# Antibody mutations at the interface with an Anaerococcus DUF2922 protein

The target is a DUF2922 domain-containing protein from Anaerococcus, or possibly one domain of it.

Target sequence: MDNRKLKLYFKDASQNQKSISVDYPKTDYTPDELRSAMDRMLASNVLTTKFGTVTLKDKAELETITKRVLEIV

Its binding site combines hydrophobic strand residues (L6, L8, V22), a loop carrying K26, a helical stretch from D32 to S44 that includes R40, and a following loop with V46 and L47.

The binder is an antibody Fv, numbered sequentially along each chain.

Starting design: VH: QVELVQSGAEVKKPGESLKISCKGSGYTSINYLIGWVRQAPGKGLEWMGEIFPHNSYAEYSPSFQGQVTISADKSISTAYLQWSSLKASDTAMYYCARHNILAFSIPYWGQGTLVTVSS VL: DIALTQPASVSGSPGQSITISCTGTSSDVGRRLIVSWYQQHPGKAPKLMIYEDSSRSSGVSNRFSGSKSGNTASLTISGLQAEDEADYYCSSLDKDYTHFVFGGGTKLTVL

Computed backbone of the complex, before any changes:
């Protein structure tokens, strides 16, 4: 089974990075979907660093981890 | 396991105030939202709005803006739906629901709170 | 904004397959429709059955399948059983990907 995580990265005014992870992401996202969600996160002010709220969208990454159990006996 | 437990059924008269609750988990987590859904008797589901419980930032569907207040107290993992003056047309089942940003579905639902407003 | 149209009712006999349609209309040309499906038995909360058009939620029977073509999503229930008798709702997000929009619901009767 795919173990996917969507990571959204933001920066504060001093260029310090903050990220969130979205569990059970879709297999793909359009730029408009990502920008809308990230703008919503910015507008809500839910994300902070020790220097204040984040103000900039940085990047989004879709991370997929696949594990296969190998024989050792 | 995510569980959303709502307050009990309410019988009210027009003009009275009401605040119903939804207790859950993960309210300190910044990527989860609690939404509210109305279902009038024999009718379909209507999304009313949602809240980021982490900082109590609420957003409302246009038809519900100004009609209700959505709030949260993350210290007790509880979200609220509140009316200042109930109308008979507010008679409905109300569900809370938990979802997250960019997950375009609603996997977790409370059991519902029936609100009856009648003279 | 997106409006989702479902038939008011569908019916089938035990063992048959039935399909419930959900057609989206949008003022925003170019936005894609992304659909989830919910089952609701009388007096119970809705249950997520299908998300992202065709992905089954955990614990949902493979008798339930979702598909989409253009602006029409479909929920297909094969091997129809009496307990499948319920109301079914499709849902998607509004133009800003903020609020959910539900279809009007479809009552499935198992004859």
């Amino acid at each position: 089974m795919d173990n996917r995580k969507l990571k959204l990265y933001f920066k504060d005014a001093s260029q310090n990075q903050k990220s969130i992870s979205v569990d059970y992401p879709k297999t793909d996202y359009t730029p408009d979907e990502l920008r809308s969600a990230m703008d919503r996160m910015l507008a809500s002010n839910v994300l902070t660093t020790k220097f204040g709220t984040v103000t900039l969208k940085d990047k989004a990454e879709l991370e997929t981890i696949t594990k296969r159990v190998l024989e050792i006996v | 396991q995510v569980e959303l437990v709502q307050s009990g059924a309410e019988v009210k008269k027009p003009g009275e105030s009401l605040k119903i609750s939804c207790k859950g988990s993960g309210y300190t987590s910044i990527n989860y939202l609690i939404g509210w859904v109305r279902q009038a008797p024999g009718k379909g589901l209507e999304w009313m709005g949602e809240i980021f419980p982490h900082n109590s930032y609420a957003e409302y569907s246009p038809s519900f803006q100004g009609q209700v207040t959505i709030s949260a107290d993350k210290s007790i993992s509880t979200a609220y739906l509140q009316w200042s003056s109930l109308k008979a047309s507010d008679t409905a089942m109300y569900y809370c629901a938990r979802h997250n940003i960019l997950a375009f579905s609603i996997p977790y639902w409370g059991q519902g709170t029936l609100v009856t407003v009648s003279s | 904004d997106i409006a989702l149209t479902q038939p008011a009712s569908v019916s089938g006999s035990p063992g048959q397959s039935i399909t419930i349609s959900c057609t989206g209309t949008s003022s925003d040309v170019g936005r894609r429709l992304i659909v989830s499906w919910y089952q609701q038995h009388p007096g119970k909360a809705p249950k997520l059955m299908i998300y992202e058009d065709s992905s089954r939620s955990s614990g949902v029977s493979n008798r339930f399948s979702g598909s989409k073509s253009g602006n029409t999503a479909s929920l297909t229930i094969s091997g129809l059983q009496a307990e499948d008798e319920a109301d079914y709702y499709c849902s998607s997000l509004d133009k800003d990907y903020t609020h959910f929009v539900f279809g009007g619901g479809t009552k499935l009767t198992v004859l």

All structures and binding effects described here are computed rather than measured.

## Design 1: heavy-chain L102K and light-chain Y97P

Q: Heavy-chain L102 sits against target L6, L8, Y29, E33 and A37, and its backbone hydrogen-bonds to Y29. Light-chain Y97 touches target E33. Are L102K and Y97P together predicted to weaken or strengthen binding?

A: Weaken, so the starting design remains the current lead. The complex cannot be modelled reliably. Burying a charge among hydrophobic residues may be costly, and proline may distort its loop, but the effects cannot be separated.

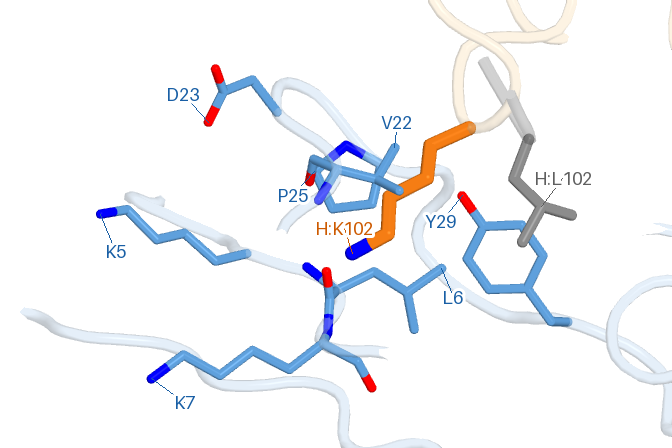
Heavy-chain L102K overlaid on the earlier design's pose, with the old side chain gray, the new one orange and target residues including L6, V22 and Y29 blue. Here and below, any dashes link polar atoms that lie close in one sampled model; the text follows the consensus of the predictions, so the two can differ.

## Design 2: heavy-chain E50Y and N100L

Q: Heavy-chain E50 forms a salt bridge with target R40, while heavy-chain N100 grazes target V22 and D23. With E50Y and N100L, would you expect a stronger or weaker binder?

A: Weaker, by prediction, and both are dropped. No dependable binding geometry emerges. Losing the salt bridge is a plausible cause, though leucine may also suit the polar surroundings of target D23 poorly.

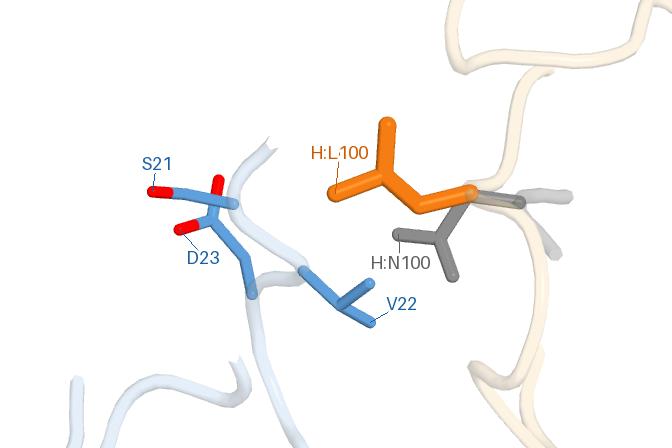
Heavy-chain N100L beside target S21, V22 and D23.

## Design 3: heavy-chain E59D

Q: Heavy-chain E59 lies against target R40 and forms a salt bridge with it. Does E59D bring stronger predicted binding than the current lead's?

A: No, it roughly matches the lead, which stays. The shorter aspartate loses the packing but keeps the salt bridge, suggesting that charge matters more here than length.

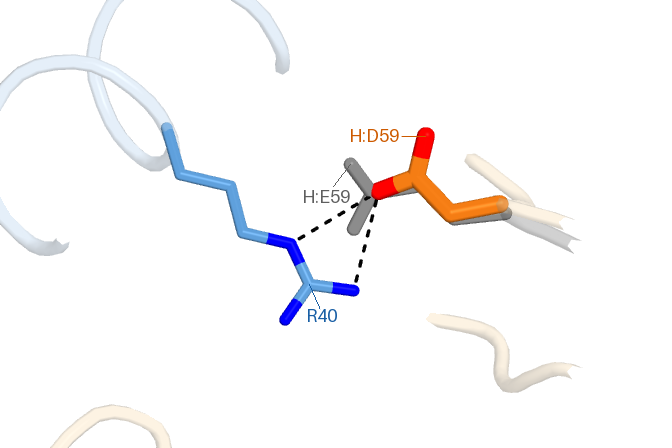
Heavy-chain E59D beside target R40.

## Design 4: heavy-chain Y57N

Q: Heavy-chain Y57 rests on target S44. What happens to binding when the antibody carries Y57N?

A: Binding is predicted to deteriorate, so tyrosine stays. The antibody's placement is too uncertain to assign new contacts. Asparagine may lack the broad ring surface needed to cover the end of the target helix.

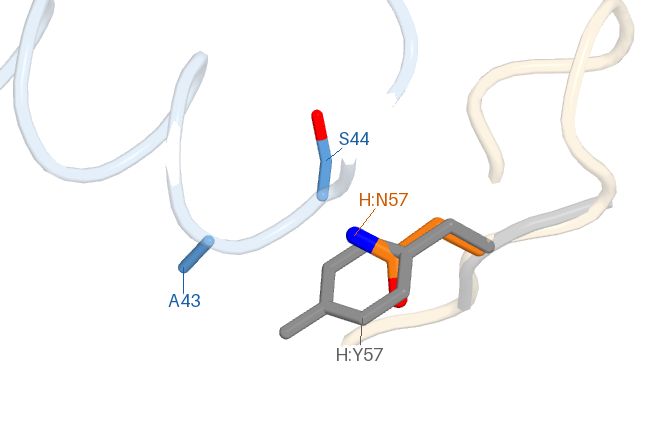
Heavy-chain Y57N overlaid on the earlier design's pose, near target A43 and S44.

## Design 5: heavy-chain N55F and E59Y

Q: Heavy-chain N55 hydrogen-bonds to the backbone of target S44 and touches V46, while heavy-chain E59 pairs with target R40. Should N55F with E59Y weaken or strengthen modelled binding?

A: Weaken, and neither is kept. There is no trustworthy structure to inspect. Phenylalanine cannot make the side-chain hydrogen bond and tyrosine cannot make the salt bridge, so either loss could be responsible.

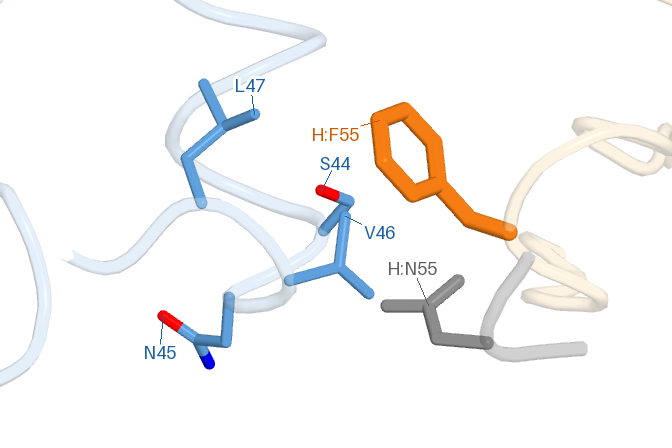
Heavy-chain N55F beside target S44, N45, V46 and L47.

## Design 6: light-chain R31K

Q: Light-chain R31 only brushes target D32. With R31K, would you predict a stronger or weaker binder?

A: Neither; it is comparable to the current lead, which keeps arginine. Lysine forms a salt bridge with target D32, and heavy-chain H54 and L102 gain contacts with target V46 and L34, respectively. These additions do not explain the level result.

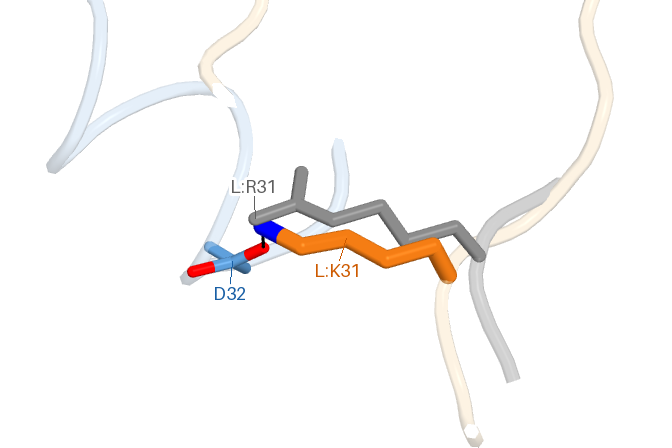
Light-chain R31K beside target D32.

## Design 7: light-chain I34D

Q: Light-chain I34 leans against target K26. Does I34D give stronger computed binding than the current lead's?

A: Yes, and this design becomes the lead. Aspartate keeps the contact with target K26 and adds a salt bridge to it. That pairing apparently outweighs the nearby negative charge of target E33. Elsewhere, contacts shift, with heavy-chain I101 losing its packing against target R40.

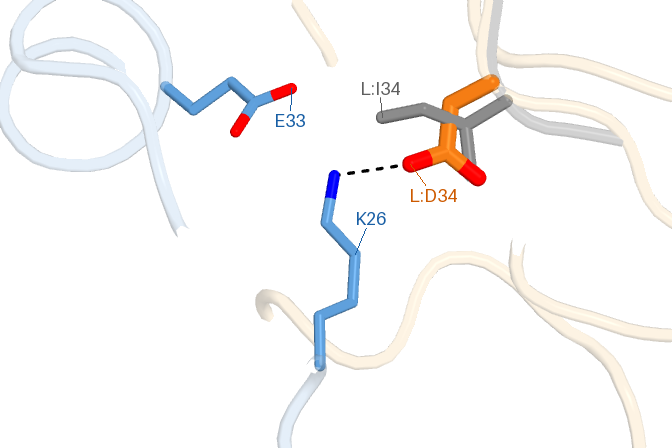
Light-chain I34D beside target K26 and E33.

## Design 8: heavy-chain S105R

Q: Heavy-chain S105 makes no consistent contact with the target. What happens to binding with S105R?

A: Binding is expected to improve, and the mutation is carried forward. Arginine lies against target Y24 and hydrogen-bonds to its backbone. The long side chain probably spans a gap that serine cannot.

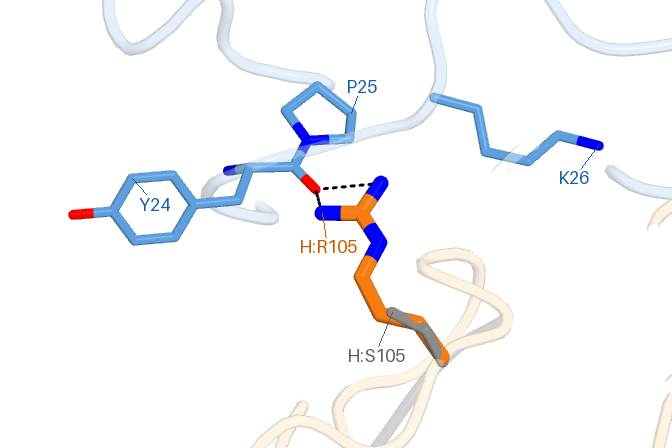
Heavy-chain S105R beside target Y24, P25 and K26.

## Design 9: heavy-chain Y57H

Q: Heavy-chain Y57 still rests on target S44. Does Y57H weaken or strengthen predicted binding?

A: Neither; it holds steady, and the current lead is unchanged. Histidine preserves the contact with target S44. Taken with Y57N, this suggests that the position needs an aromatic ring more than tyrosine specifically.

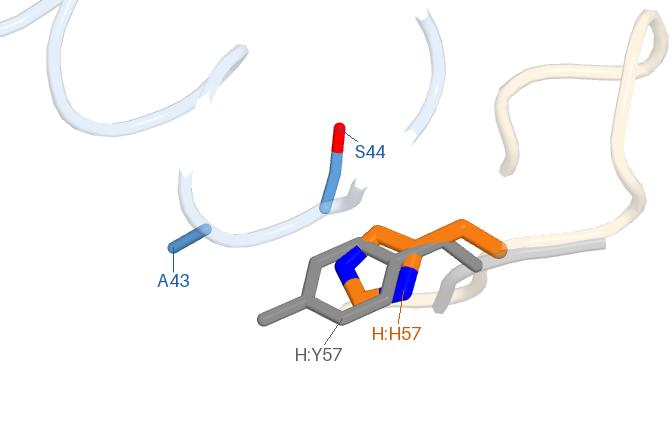
Heavy-chain Y57H beside target A43 and S44.

## Design 10: heavy-chain F52W and L102Y

Q: Heavy-chain F52 touches target S44 and V46, and heavy-chain L102 contacts target L6, L8, Y29, E33, L34 and A37. Would you expect F52W with L102Y to make a stronger or weaker binder?

A: Stronger, by prediction, and both enter the current lead. Tryptophan keeps the old contacts and adds target M41. Tyrosine trades packing with target Y29 and E33 for V22, M38 and M41, while retaining the backbone hydrogen bond to Y29. The larger side chains probably fill this hydrophobic region more completely, although neither mutation can be credited alone.

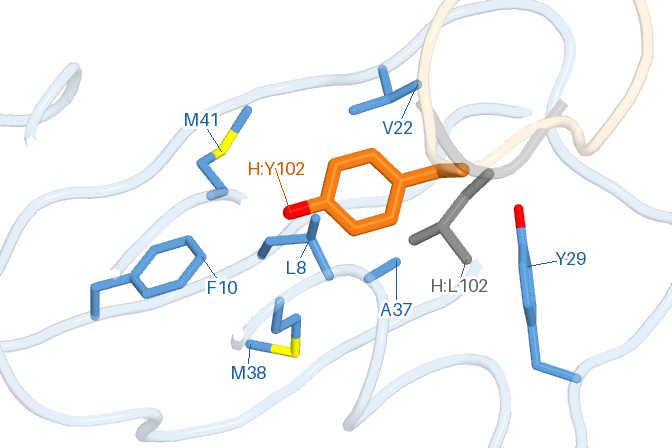
Heavy-chain L102Y among target residues including L8, V22, Y29, A37, M38 and M41.

## Design 11: heavy-chain N55Y

Q: Heavy-chain N55 hydrogen-bonds to the target backbone at S44 and touches V46. Does N55Y bring stronger modelled binding than the current lead's?

A: No, it weakens, so asparagine stays. Tyrosine contacts target V46 and L47, but the hydrogen bond disappears. Heavy-chain W52 also loses target S44 and V46, and heavy-chain I30 loses target L47. Despite gains elsewhere, the bulky ring seems to sacrifice a polar anchor and disturb its neighbours.

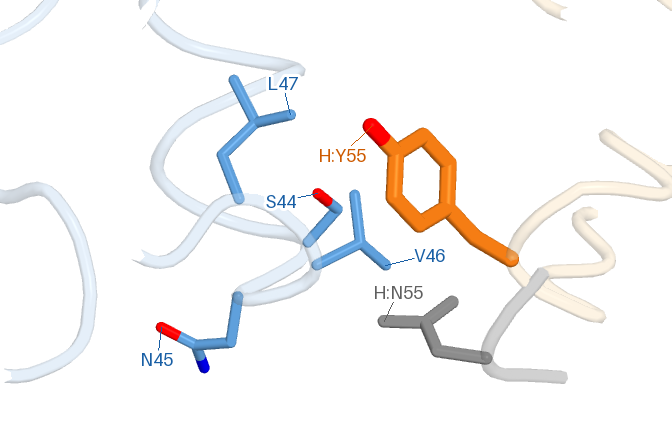
Heavy-chain N55Y beside target S44, N45, V46 and L47.

## Design 12: light-chain E52D

Q: Light-chain E52 touches target K26 and T27, hydrogen-bonding to the backbone and side chain of T27. What happens to binding with E52D?

A: Predicted binding stays level, and the current lead keeps glutamate. Aspartate holds the backbone bond to target T27 and loses the side-chain bond, but gains a salt bridge with K26. These changes may roughly cancel.

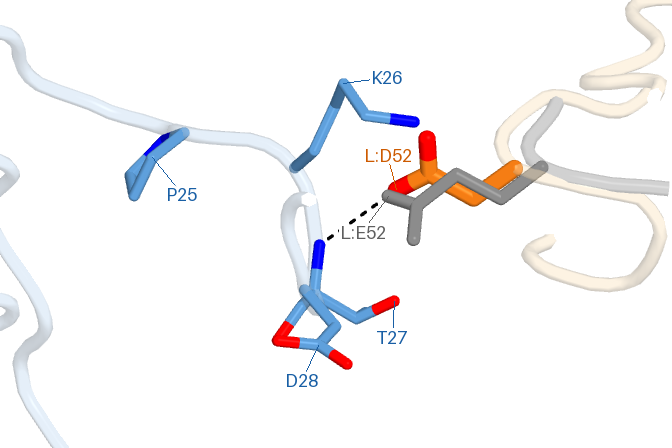
Light-chain E52D beside target P25, K26, T27 and D28.

## Design 13: light-chain D34A

Q: Light-chain D34 forms a salt bridge with target K26 but sits near the like charge of target E33. Is D34A predicted to weaken or strengthen binding?

A: Weaken, so aspartate stays. Alanine hardly reaches target K26, and new hydrogen bonds elsewhere do not make up the difference. Aspartate outperforms both isoleucine and alanine, which points to its charge as the useful feature.

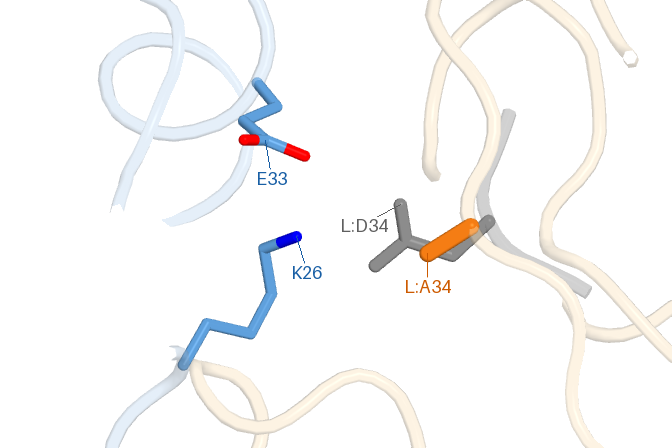
Light-chain D34A beside target K26 and E33.

## Design 14: light-chain Y97F

Q: Light-chain Y97 now lies along target D32, E33 and S36. With Y97F, would you predict a stronger or weaker binder?

A: Neither; the result is comparable, and the current lead stands. Phenylalanine touches the same residues, suggesting that the ring does the work and the hydroxyl adds little.

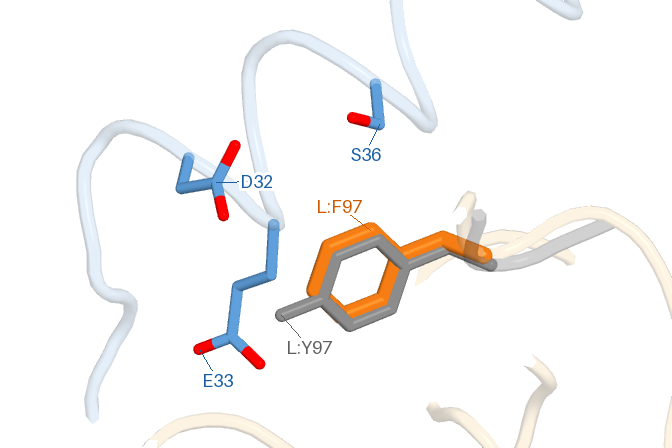
Light-chain Y97F beside target D32, E33 and S36.

## Design 15: heavy-chain H54E

Q: Heavy-chain H54 makes only glancing contact with target V46. Does H54E give stronger computed binding than the current lead's?

A: Yes, and the mutation is kept. Glutamate settles against target V46. Heavy-chain N100 regains a hydrogen bond to the backbone of target D23, while heavy-chain I101 loses contact with target A37. The contacts do not clearly explain why an acid is favored beside a valine.

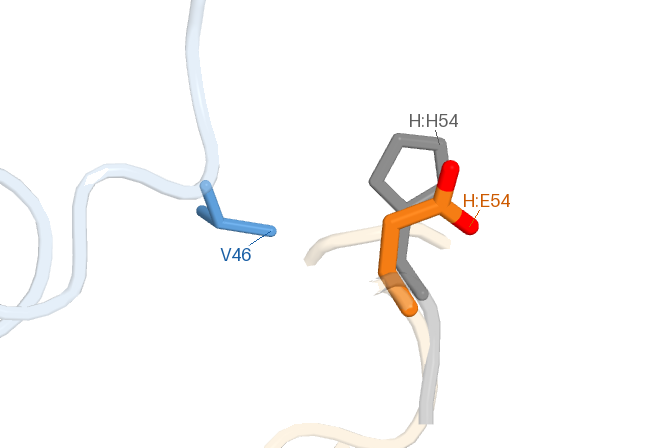
Heavy-chain H54E beside target V46.

## What this target wants from a binder

Design 15 is the best overall, with far better predicted binding than the start. It carries heavy-chain F52W, H54E, L102Y and S105R, plus light-chain I34D.

Final design: VH: QVELVQSGAEVKKPGESLKISCKGSGYTSINYLIGWVRQAPGKGLEWMGEIWPENSYAEYSPSFQGQVTISADKSISTAYLQWSSLKASDTAMYYCARHNIYAFRIPYWGQGTLVTVSS VL: DIALTQPASVSGSPGQSITISCTGTSSDVGRRLDVSWYQQHPGKAPKLMIYEDSSRSSGVSNRFSGSKSGNTASLTISGLQAEDEADYYCSSLDKDYTHFVFGGGTKLTVL

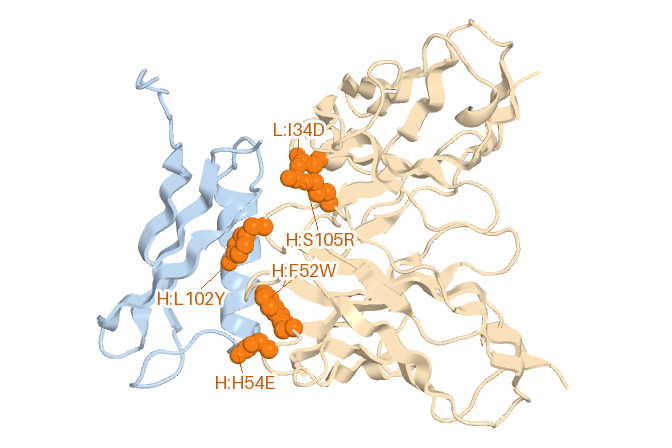
The whole final complex, with the target pale blue, the binder pale orange and side chains that differ from the start as orange spheres.

In this confidently modelled interface, heavy-chain Y102 occupies the hydrophobic region between the target's strands and helix, and heavy-chain W52 covers target M41, S44 and V46. The predictions favor these large aromatics as a pair. Rings also suit heavy-chain position 57 and light-chain position 97, where similar aromatics are tolerated.

Around that core, the predictions favor acids facing the target's basic residues: light-chain D34 at target K26, and heavy-chain E50 and either acid at position 59 at target R40. They also favor side chains that hydrogen-bond to the target backbone, notably heavy-chain N55 and R105, and, for less clear reasons, glutamate at heavy-chain position 54.

The predictions argue against a bulky ring at heavy-chain position 55, asparagine at heavy-chain position 57 and a nonpolar residue at light-chain position 34. More tentatively, because these were tested only in pairs, they disfavor heavy-chain L102K, E50Y, N100L and E59Y, and light-chain Y97P.